# Tuning a nanobody against a DUF503 protein

The target was a DUF503 domain-containing protein from Candidatus Coatesbacteria.

Target sequence: MLYVGVLEAELFIPEARSKKERRRVVNSLKERARSRYKIAAAEVGDADRLQAATLAFATAAGSCTTVEETLDTIERLVYSGEAEVTWIRRAVRSAEELWD

Starting nanobody (numbered sequentially, not by an antibody scheme): EVQLVESGGGLVQAGGSLGLSCSASGLTVSNYAMGWYRQAPGKQREFVARILGTFKIDYADTVKGRFTISRDNAKNTVYLQMNSLKPEDTAVYYCSSDVSPSETYWGQGTLVTVSS

Structure prediction before any mutation:
């Protein structure tokens, strides 16, 4: 059965002094998620905030346990970066919840 | 409809302990940041503790080492264990859920009175 997991994280980037420096921090996290873990990653919300960003991640697998483990991995990834995580939410949904 | 219902408040002597519970409906506590705040008479509501995601727990400096936040996902309930209570801990304690960076749901609060 298909399971889909999502995670949204709000980041504070205390060392961002320019939009270019901010973009570098944000893109580094997105690329690490995509390249190393094959996880969909995107910036969402208002990108005009110099020292803050919202990142979204998504994954799918054939078991709820696999999706949950991947979300845990994503959570650890965002905690390991240069940015401070100020807020997170996450959820897992089954195919029955999606295909109505 | 999201509802957060606190319980466990009461009168306790200084040095004592008290456990608070927050029962949630309309949301799943494991999906969101969950926290406790308190408001003493004539003061602004202040942060006490929160669970952020799966692994991160934050405490206000004034309660570190005395208070413990925890979560029971099966019961959809968040707890605050308060030990070594002081009269300055007297307040109405509120459970919170930060469903987005700009949206927070609050319970009705439960009164904790710590007598000297």
């Amino acid at each position: 059965m298909l399971y889909v997991g999502v995670l949204e994280a709000e980041l504070f980037i205390p060392e961002a002094r320019s939009k270019k420096e901010r973009r570098r921090v944000v893109n580094s996290l997105k690329e690490r998620a995509r390249s190393r873990y094959k996880i969909a990653a995107a910036e969402v919300g208002d990108a005009d905030r110099l020292q803050a960003a919202t990142l979204a991640f998504a994954t799918a697998a054939g078991s709820c346990t696999t999706v949950e483990e991947t979300l845990d991995t994503i959570e650890r990834l965002v905690y390991s970066g240069e940015a401070e995580v100020t807020w997170i939410r996450r959820a897992v949904r089954s195919a029955e919840e999606l295909w109505d | 409809e999201v509802q957060l219902v606190e319980s466990g408040g009461g009168l306790v002597q200084a040095g004592g302990s008290l456990g608070l519970s927050c029962s949630a409906s309309g949301l799943t506590v494991s999906n969101y940041a969950m926290g406790w705040y308190r408001q003493a008479p004539g003061k602004q509501r202040e942060f006490v503790a929160r669970i952020l995601g799966t692994f991160k727990i934050d405490y206000a400096d004034t309660v570190k080492g005395r208070f413990t936040i925890s979560r029971d996902n099966a019961k959809n309930t968040v707890y605050l264990q308060m030990n070594s209570l002081k009269p300055e801990d007297t307040a109405v304690y509120y459970c919170s859920s930060d469903v987005s960076p700009s949206e927070t749901y609050w319970g009705q609060g439960t009164l904790v009175t710590v007598s000297s």

All structures and binding outcomes here were computed, and none came from an experiment.

## 1. N31→Y/Y32→D

In the binder's CDR1, N31 made a backbone-to-backbone hydrogen bond with target R90 and rested against R90 and A91, while Y32 lay against target R89. The change seemed to hurt predicted binding badly, so the starting design remained the reference, the best design so far. The variant had no reliable pose. Added bulk at 31 or the missing ring at 32 could have been responsible.

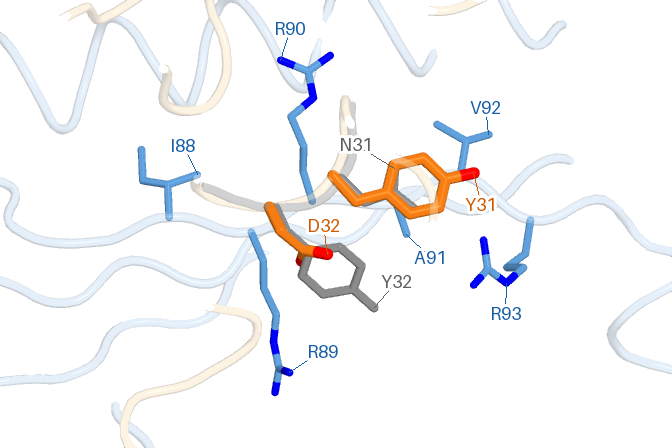
N31→Y/Y32→D overlaid on the reference pose near target R89, R90 and A91, with old side chains gray, new ones orange and target residues blue. Each close-up shows one of several predicted models, with close polar atoms joined by dashes; only those that persist from model to model count as bonds in the text.

## 2. F55→Y/D98→R

F55 in CDR2 sat against D72, E75, R76 and Y79 on the target's helix, and D98 in CDR3 had a backbone hydrogen bond with target W87. With these substitutions, the nanobody ended up a much weaker predicted binder. It could not be placed with confidence, so the effects of the added hydroxyl and the charge reversal could not be separated.

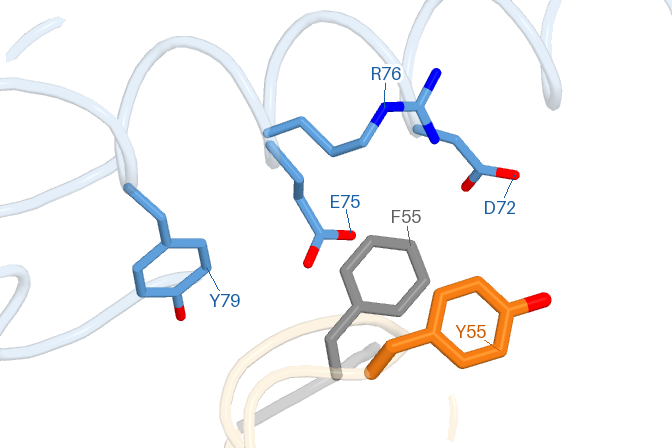
F55→Y beside target D72, E75, R76 and Y79.

## 3. G53→E

G53 in CDR2 only grazed target E75, Y79 and I88. According to the prediction, the G53→E variant bound far worse than the reference. No dependable pose emerged. Glycine probably let the loop approach the target closely, whereas glutamate needed room and would have brought a negative charge near E75.

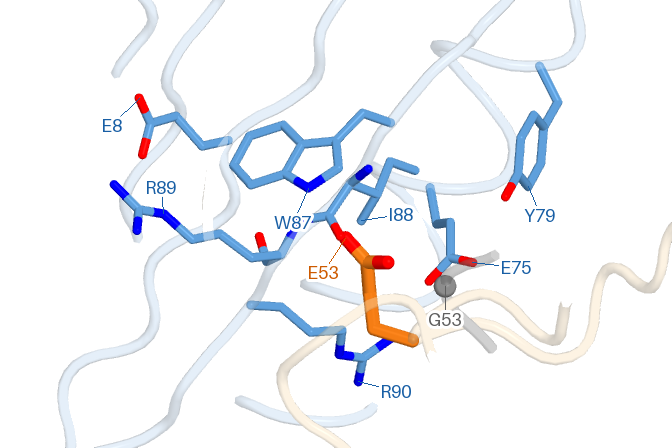
G53→E overlaid on the reference pose, with target E75, Y79 and I88 among the residues drawn.

## 4. N31→T/T54→R

N31 lay against target R90 and A91, and T54 in CDR2 hydrogen-bonded to target E75 and R90. The change seemed to help predicted binding, and this variant became the reference.

T31 kept the backbone bond with R90 but gave up the packing, and binder V99 lost a backbone bond to R89. R54 kept the backbone bond to E75, leaned on D72 and R90, and formed a salt bridge with D72. Reaching the acidic helix plausibly outweighed sitting near the positive R90, although T31 may also have contributed.

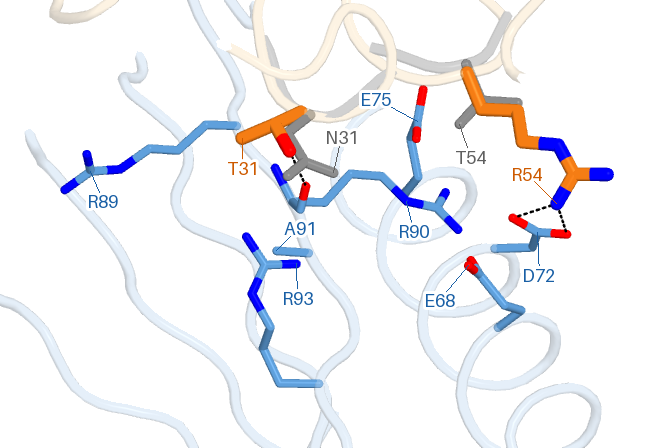
N31→T/T54→R with target E68, D72, E75, R90 and A91.

## 5. Y32→R

Binder Y32 rested on target R89. With arginine swapped in, the nanobody ended up a far weaker predicted binder, and its pose was uncertain. An aromatic ring can lie favorably along an arginine side chain, so this substitution probably traded useful packing for repulsion between like charges.

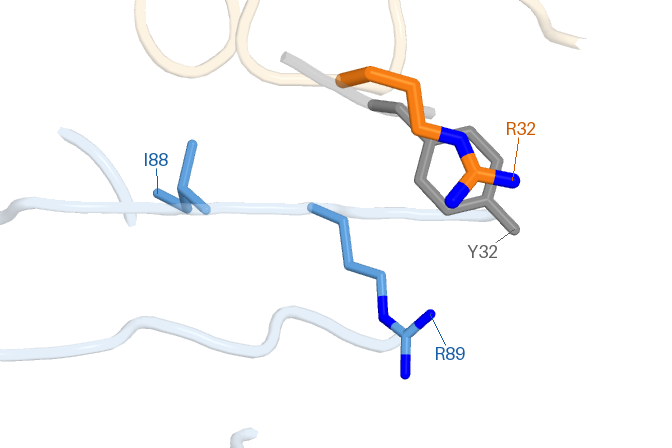
Y32→R next to target I88 and R89.

## 6. A33→P/D98→S

A33 in CDR1 made only glancing contact with target W87 and I88, and D98 bonded to W87 through its backbone. According to the prediction, the variant bound far better than the reference, and both substitutions were carried forward.

P33 packed against W87 and I88, S98 kept the backbone bond, and binder L52 shifted its packing from T86 to I88. Proline's ring likely filled a hydrophobic gap and may have stiffened the loop, though removing the charge at 98 could also have helped.

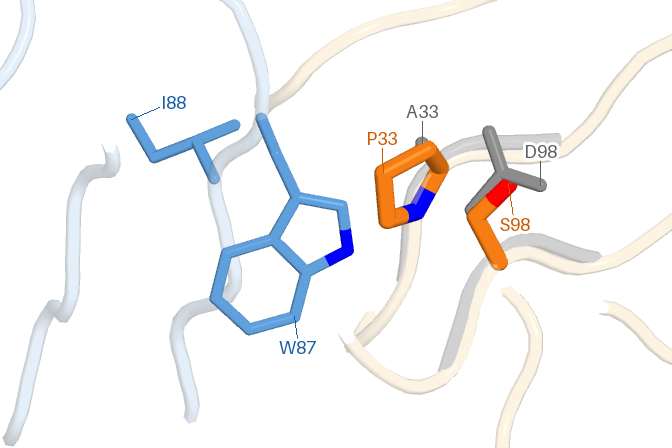
A33→P/D98→S against target W87 and I88.

## 7. Y32→Q

Binder Y32 still lay along target R89. The Y32→Q change seemed to hurt predicted binding, and tyrosine stayed. Q32 only brushed I88 and R89. Since a neutral replacement also fell short, the ring's broad surface probably mattered in itself, beyond simply avoiding a positive charge.

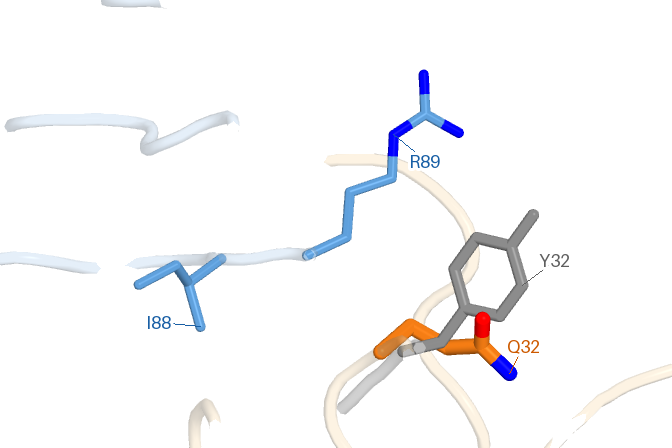
Y32→Q beside target I88 and R89.

## 8. P33→A/F55→Y

P33 packed against target W87 and I88, and F55 against D72, E75 and R76. With both replaced, the nanobody ended up a much weaker predicted binder.

A33 hardly reached W87 and I88. Y55 gained hydrogen bonds to D72 and R76 but kept its packing only with D72. The new polar bonds apparently did not make up for the lost packing, though the cost could not be assigned to either site alone.

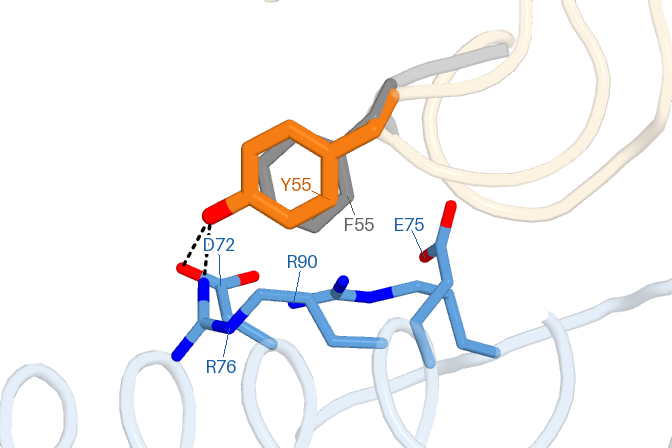
F55→Y with target D72, E75, R76 and R90.

## 9. L52→I

L52 in CDR2 covered V85, W87 and I88 on the target's strand and made a backbone hydrogen bond with Y79. According to the prediction, the L52→I variant bound about as well as the reference, so leucine stayed. I52 lost the V85 contact but kept the others, suggesting that this spot tolerated a differently shaped hydrophobic side chain.

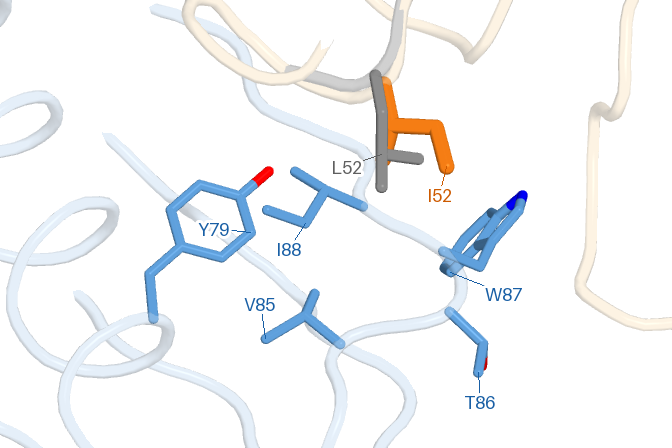
L52→I among target Y79, V85, T86, W87 and I88.

## 10. G53→A/S98→L

G53 skimmed target E75, Y79 and I88, while S98 had its backbone bond with W87. The change seemed to hurt predicted binding considerably.

A53 picked up packing with I88, and L98 with W87. However, binder L52 lost its bond to Y79 and its contact with V85 and W87. Extra bulk at either position may have nudged CDR2 out of place, costing more than the new contacts returned.

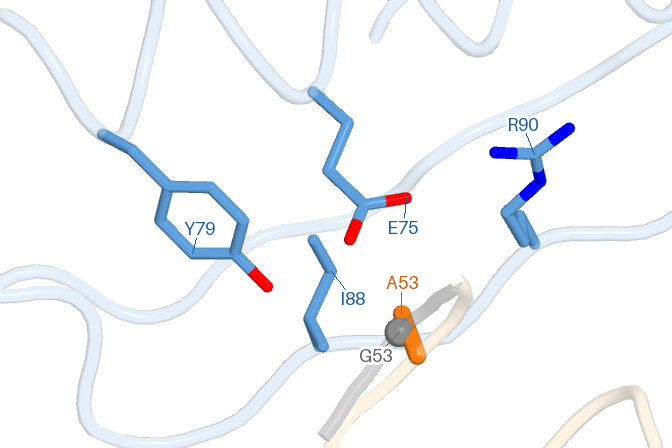
G53→A near target E75, Y79, I88 and R90.

## 11. Y32→V/L52→N

Y32 rested on target R89, and L52 on V85, W87 and I88. With valine and asparagine swapped in, the nanobody ended up a far weaker predicted binder.

V32 scarcely touched the target. N52 added hydrogen bonds to Y79 and the I88 backbone but packed only against W87. Losing the ring at 32 had already been costly by itself, and placing an amide on a hydrophobic patch may have added to the penalty.

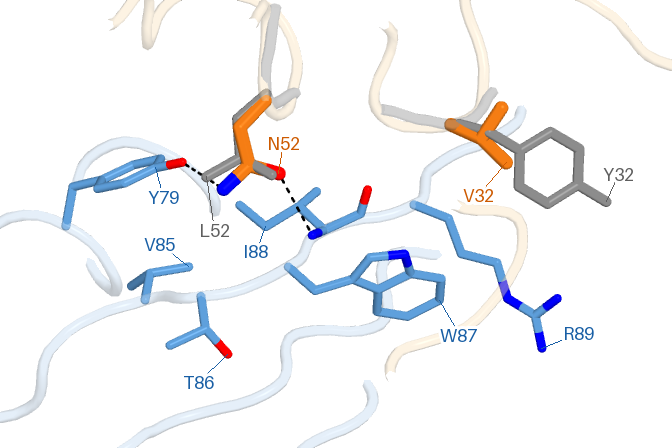
Y32→V/L52→N with target Y79 and V85 through R89.

## 12. Y32→R/G53→L

Y32 lay against target R89, and G53 passed close to E75, Y79 and I88. According to the prediction, this variant bound far worse than the reference. There was no trustworthy pose to inspect. Y32→R alone had done similar damage, so the result said little about leucine at 53.

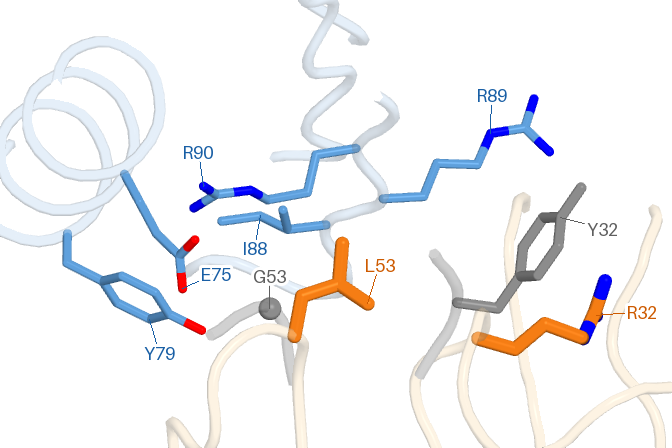
Y32→R/G53→L near target E75, Y79, I88, R89 and R90.

## 13. S98→Y/P101→G

In CDR3, S98 made a backbone bond with target W87, and P101 sat against E10 and W87. The change seemed to be very damaging to predicted binding. The variant's placement was unreliable. Tyrosine may have crowded W87, or glycine may have removed both the packing and the rigidity that proline supplied.

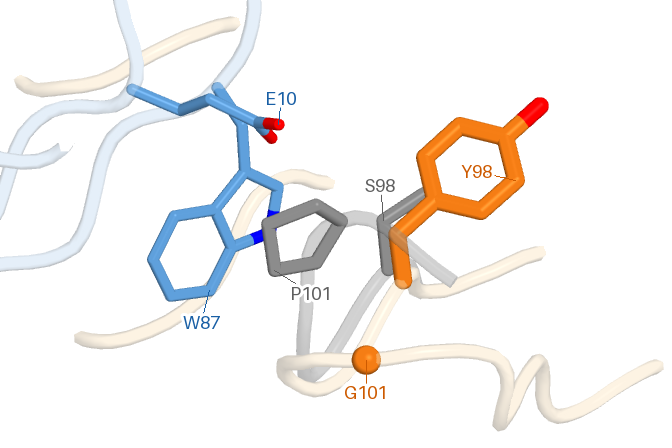
S98→Y/P101→G beside target E10 and W87.

## 14. R54→P/S98→N

In the current reference, R54 formed salt bridges with target E68 and D72 and a backbone bond with E75, while S98 bonded to W87. With both substituted, the nanobody ended up a much weaker predicted binder.

P54 touched E75 and R90, but the salt bridges were gone, as was the backbone bond, which proline cannot donate. N98 kept its bond and binder T31 gained one to the R90 backbone, but L52 lost its hold on Y79, V85 and W87. A distorted CDR2 was a plausible cause, though N98 could not be ruled out.

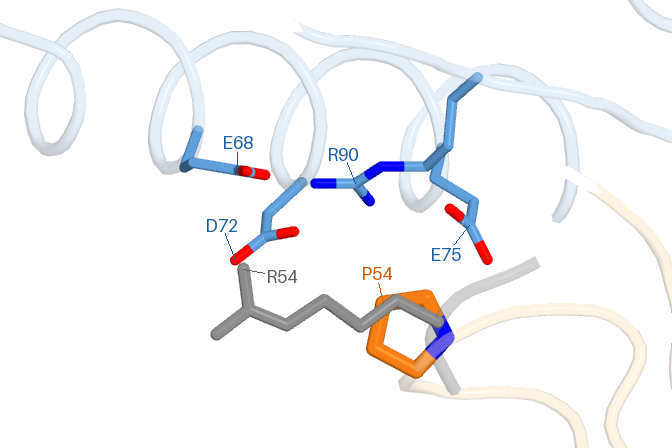
R54→P with target E68, D72, E75 and R90.

## 15. L52→T/S98→D

L52 contacted target Y79, V85, W87 and I88, and S98 bonded to W87. According to the prediction, the variant bound much like the reference, and it was not kept.

T52 still packed against W87 and I88 but lost Y79 and V85, and D98 retained the backbone bond. Elsewhere in the binder, K56 gained a hydrogen bond to the V85 backbone and R54 packed less against D72. That aspartate could return at no net cost hinted that P33 drove the gain in variant 6, although T52 complicated the comparison.

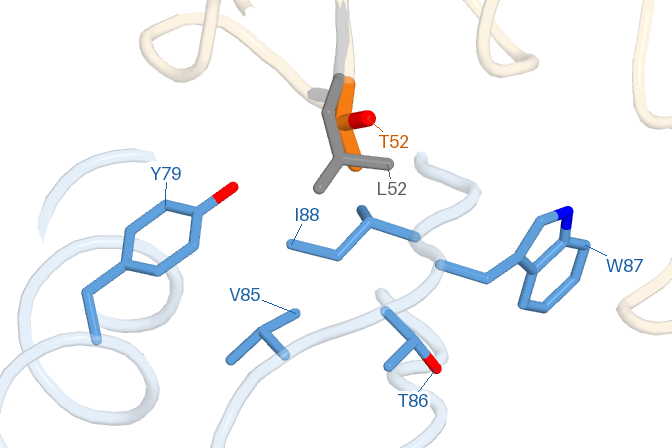
L52→T among target Y79, V85, T86, W87 and I88.

## 16. L52→M

L52 lay over target V85, W87 and I88, with a backbone bond to Y79. The L52→M change seemed to help predicted binding, and the variant became the reference.

M52 lost the Y79 bond but packed along the whole stretch from V85 to I88, now including T86. Binder R54 also stopped packing against R90. Methionine's longer, flexible side chain probably followed the strand's surface better than the branched ones had.

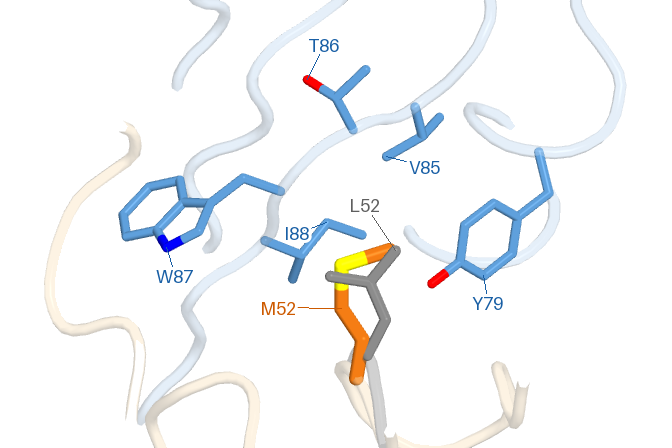
L52→M with target Y79 and the strand from V85 to I88.

## 17. S100→D/P101→A

In CDR3, S100 made a backbone hydrogen bond with target W87, and P101 packed against E10 and W87. With aspartate and alanine swapped in, the nanobody ended up a far weaker predicted binder.

D100 touched W87 without the bond, and A101 hardly reached either partner. Binder V99 regained its backbone bond to R89, but R50 lost its bond to the T86 backbone. CDR3 likely sat less snugly around W87, through either substitution or both.

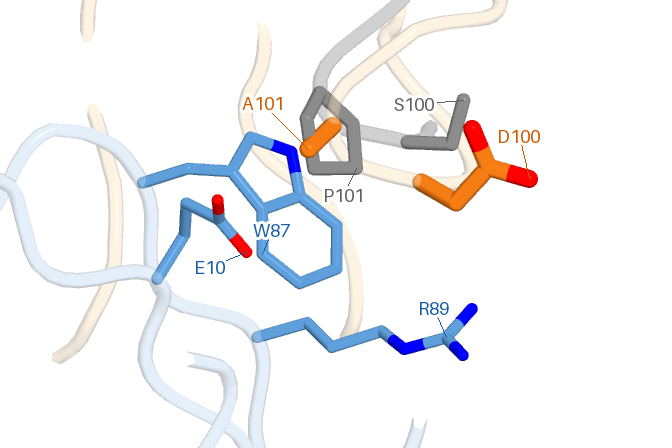
S100→D/P101→A near target E10, W87 and R89.

## 18. R54→E/S98→G

R54 paired with target E68 and D72, and S98 bonded to W87. According to the prediction, this variant bound far worse than the reference.

E54 kept only the backbone bond to E75, G98 made little contact with W87, and binder R50 again lost its bond to T86. Turning a negative charge toward an acidic helix was probably unfavorable, and glycine may have loosened CDR3 as well.

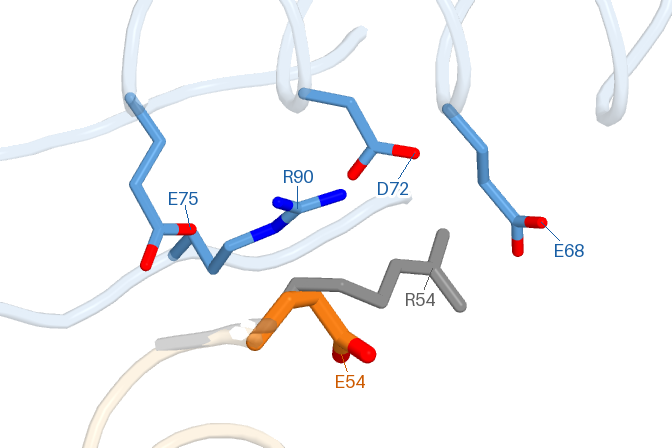
R54→E facing target E68, D72, E75 and R90.

## The best design and what the target wanted

The best design was variant 16, carrying N31→T/A33→P/L52→M/T54→R/D98→S. It was predicted to bind far better than the starting nanobody, with a confidently modelled interface.

Final sequence: EVQLVESGGGLVQAGGSLGLSCSASGLTVSTYPMGWYRQAPGKQREFVARIMGRFKIDYADTVKGRFTISRDNAKNTVYLQMNSLKPEDTAVYYCSSSVSPSETYWGQGTLVTVSS

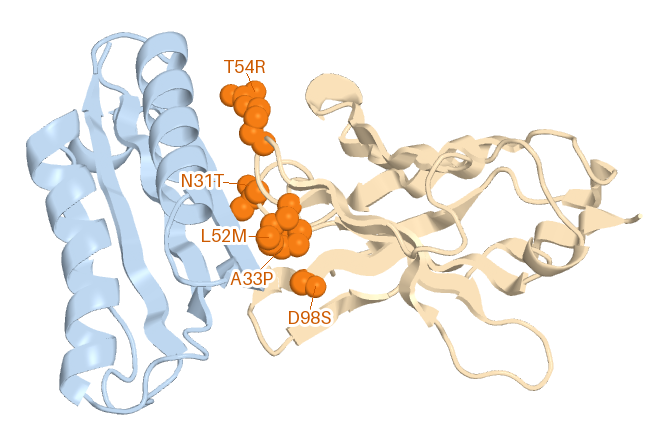
The whole final complex, with the target pale blue, the binder pale orange and side chains that differ from the start as orange spheres.

The predictions favored close, largely hydrophobic packing along the target's V85–R89 strand, especially around W87 and I88. On the binder, that meant an aromatic ring at 32 against R89, proline at 33, methionine at 52, and proline at 101 against E10 and W87. Only positions 32 and 52 among these were varied alone. Hydrogen bonds involving backbone atoms secured this face, from binder T31 to R90, R50 to T86, and S98 and S100 to W87.

On the target's helix, the predictions favored a long, positive side chain at binder position 54 reaching E68 and D72, with F55 against D72, E75 and R76, and K56 against Y79. Glycine was the safest choice at 53, and serine or aspartate at 98.

The changes to avoid were removing the ring at 32 and putting glutamate, and probably any side chain, at 53. Bulk at 98, proline or an acid at 54, and loss of either interface proline also looked risky, though they appeared only in paired substitutions. Variants that gained hydrogen bonds while giving up packing generally did not improve predicted binding unless, as at 54, they also brought a complementary charge.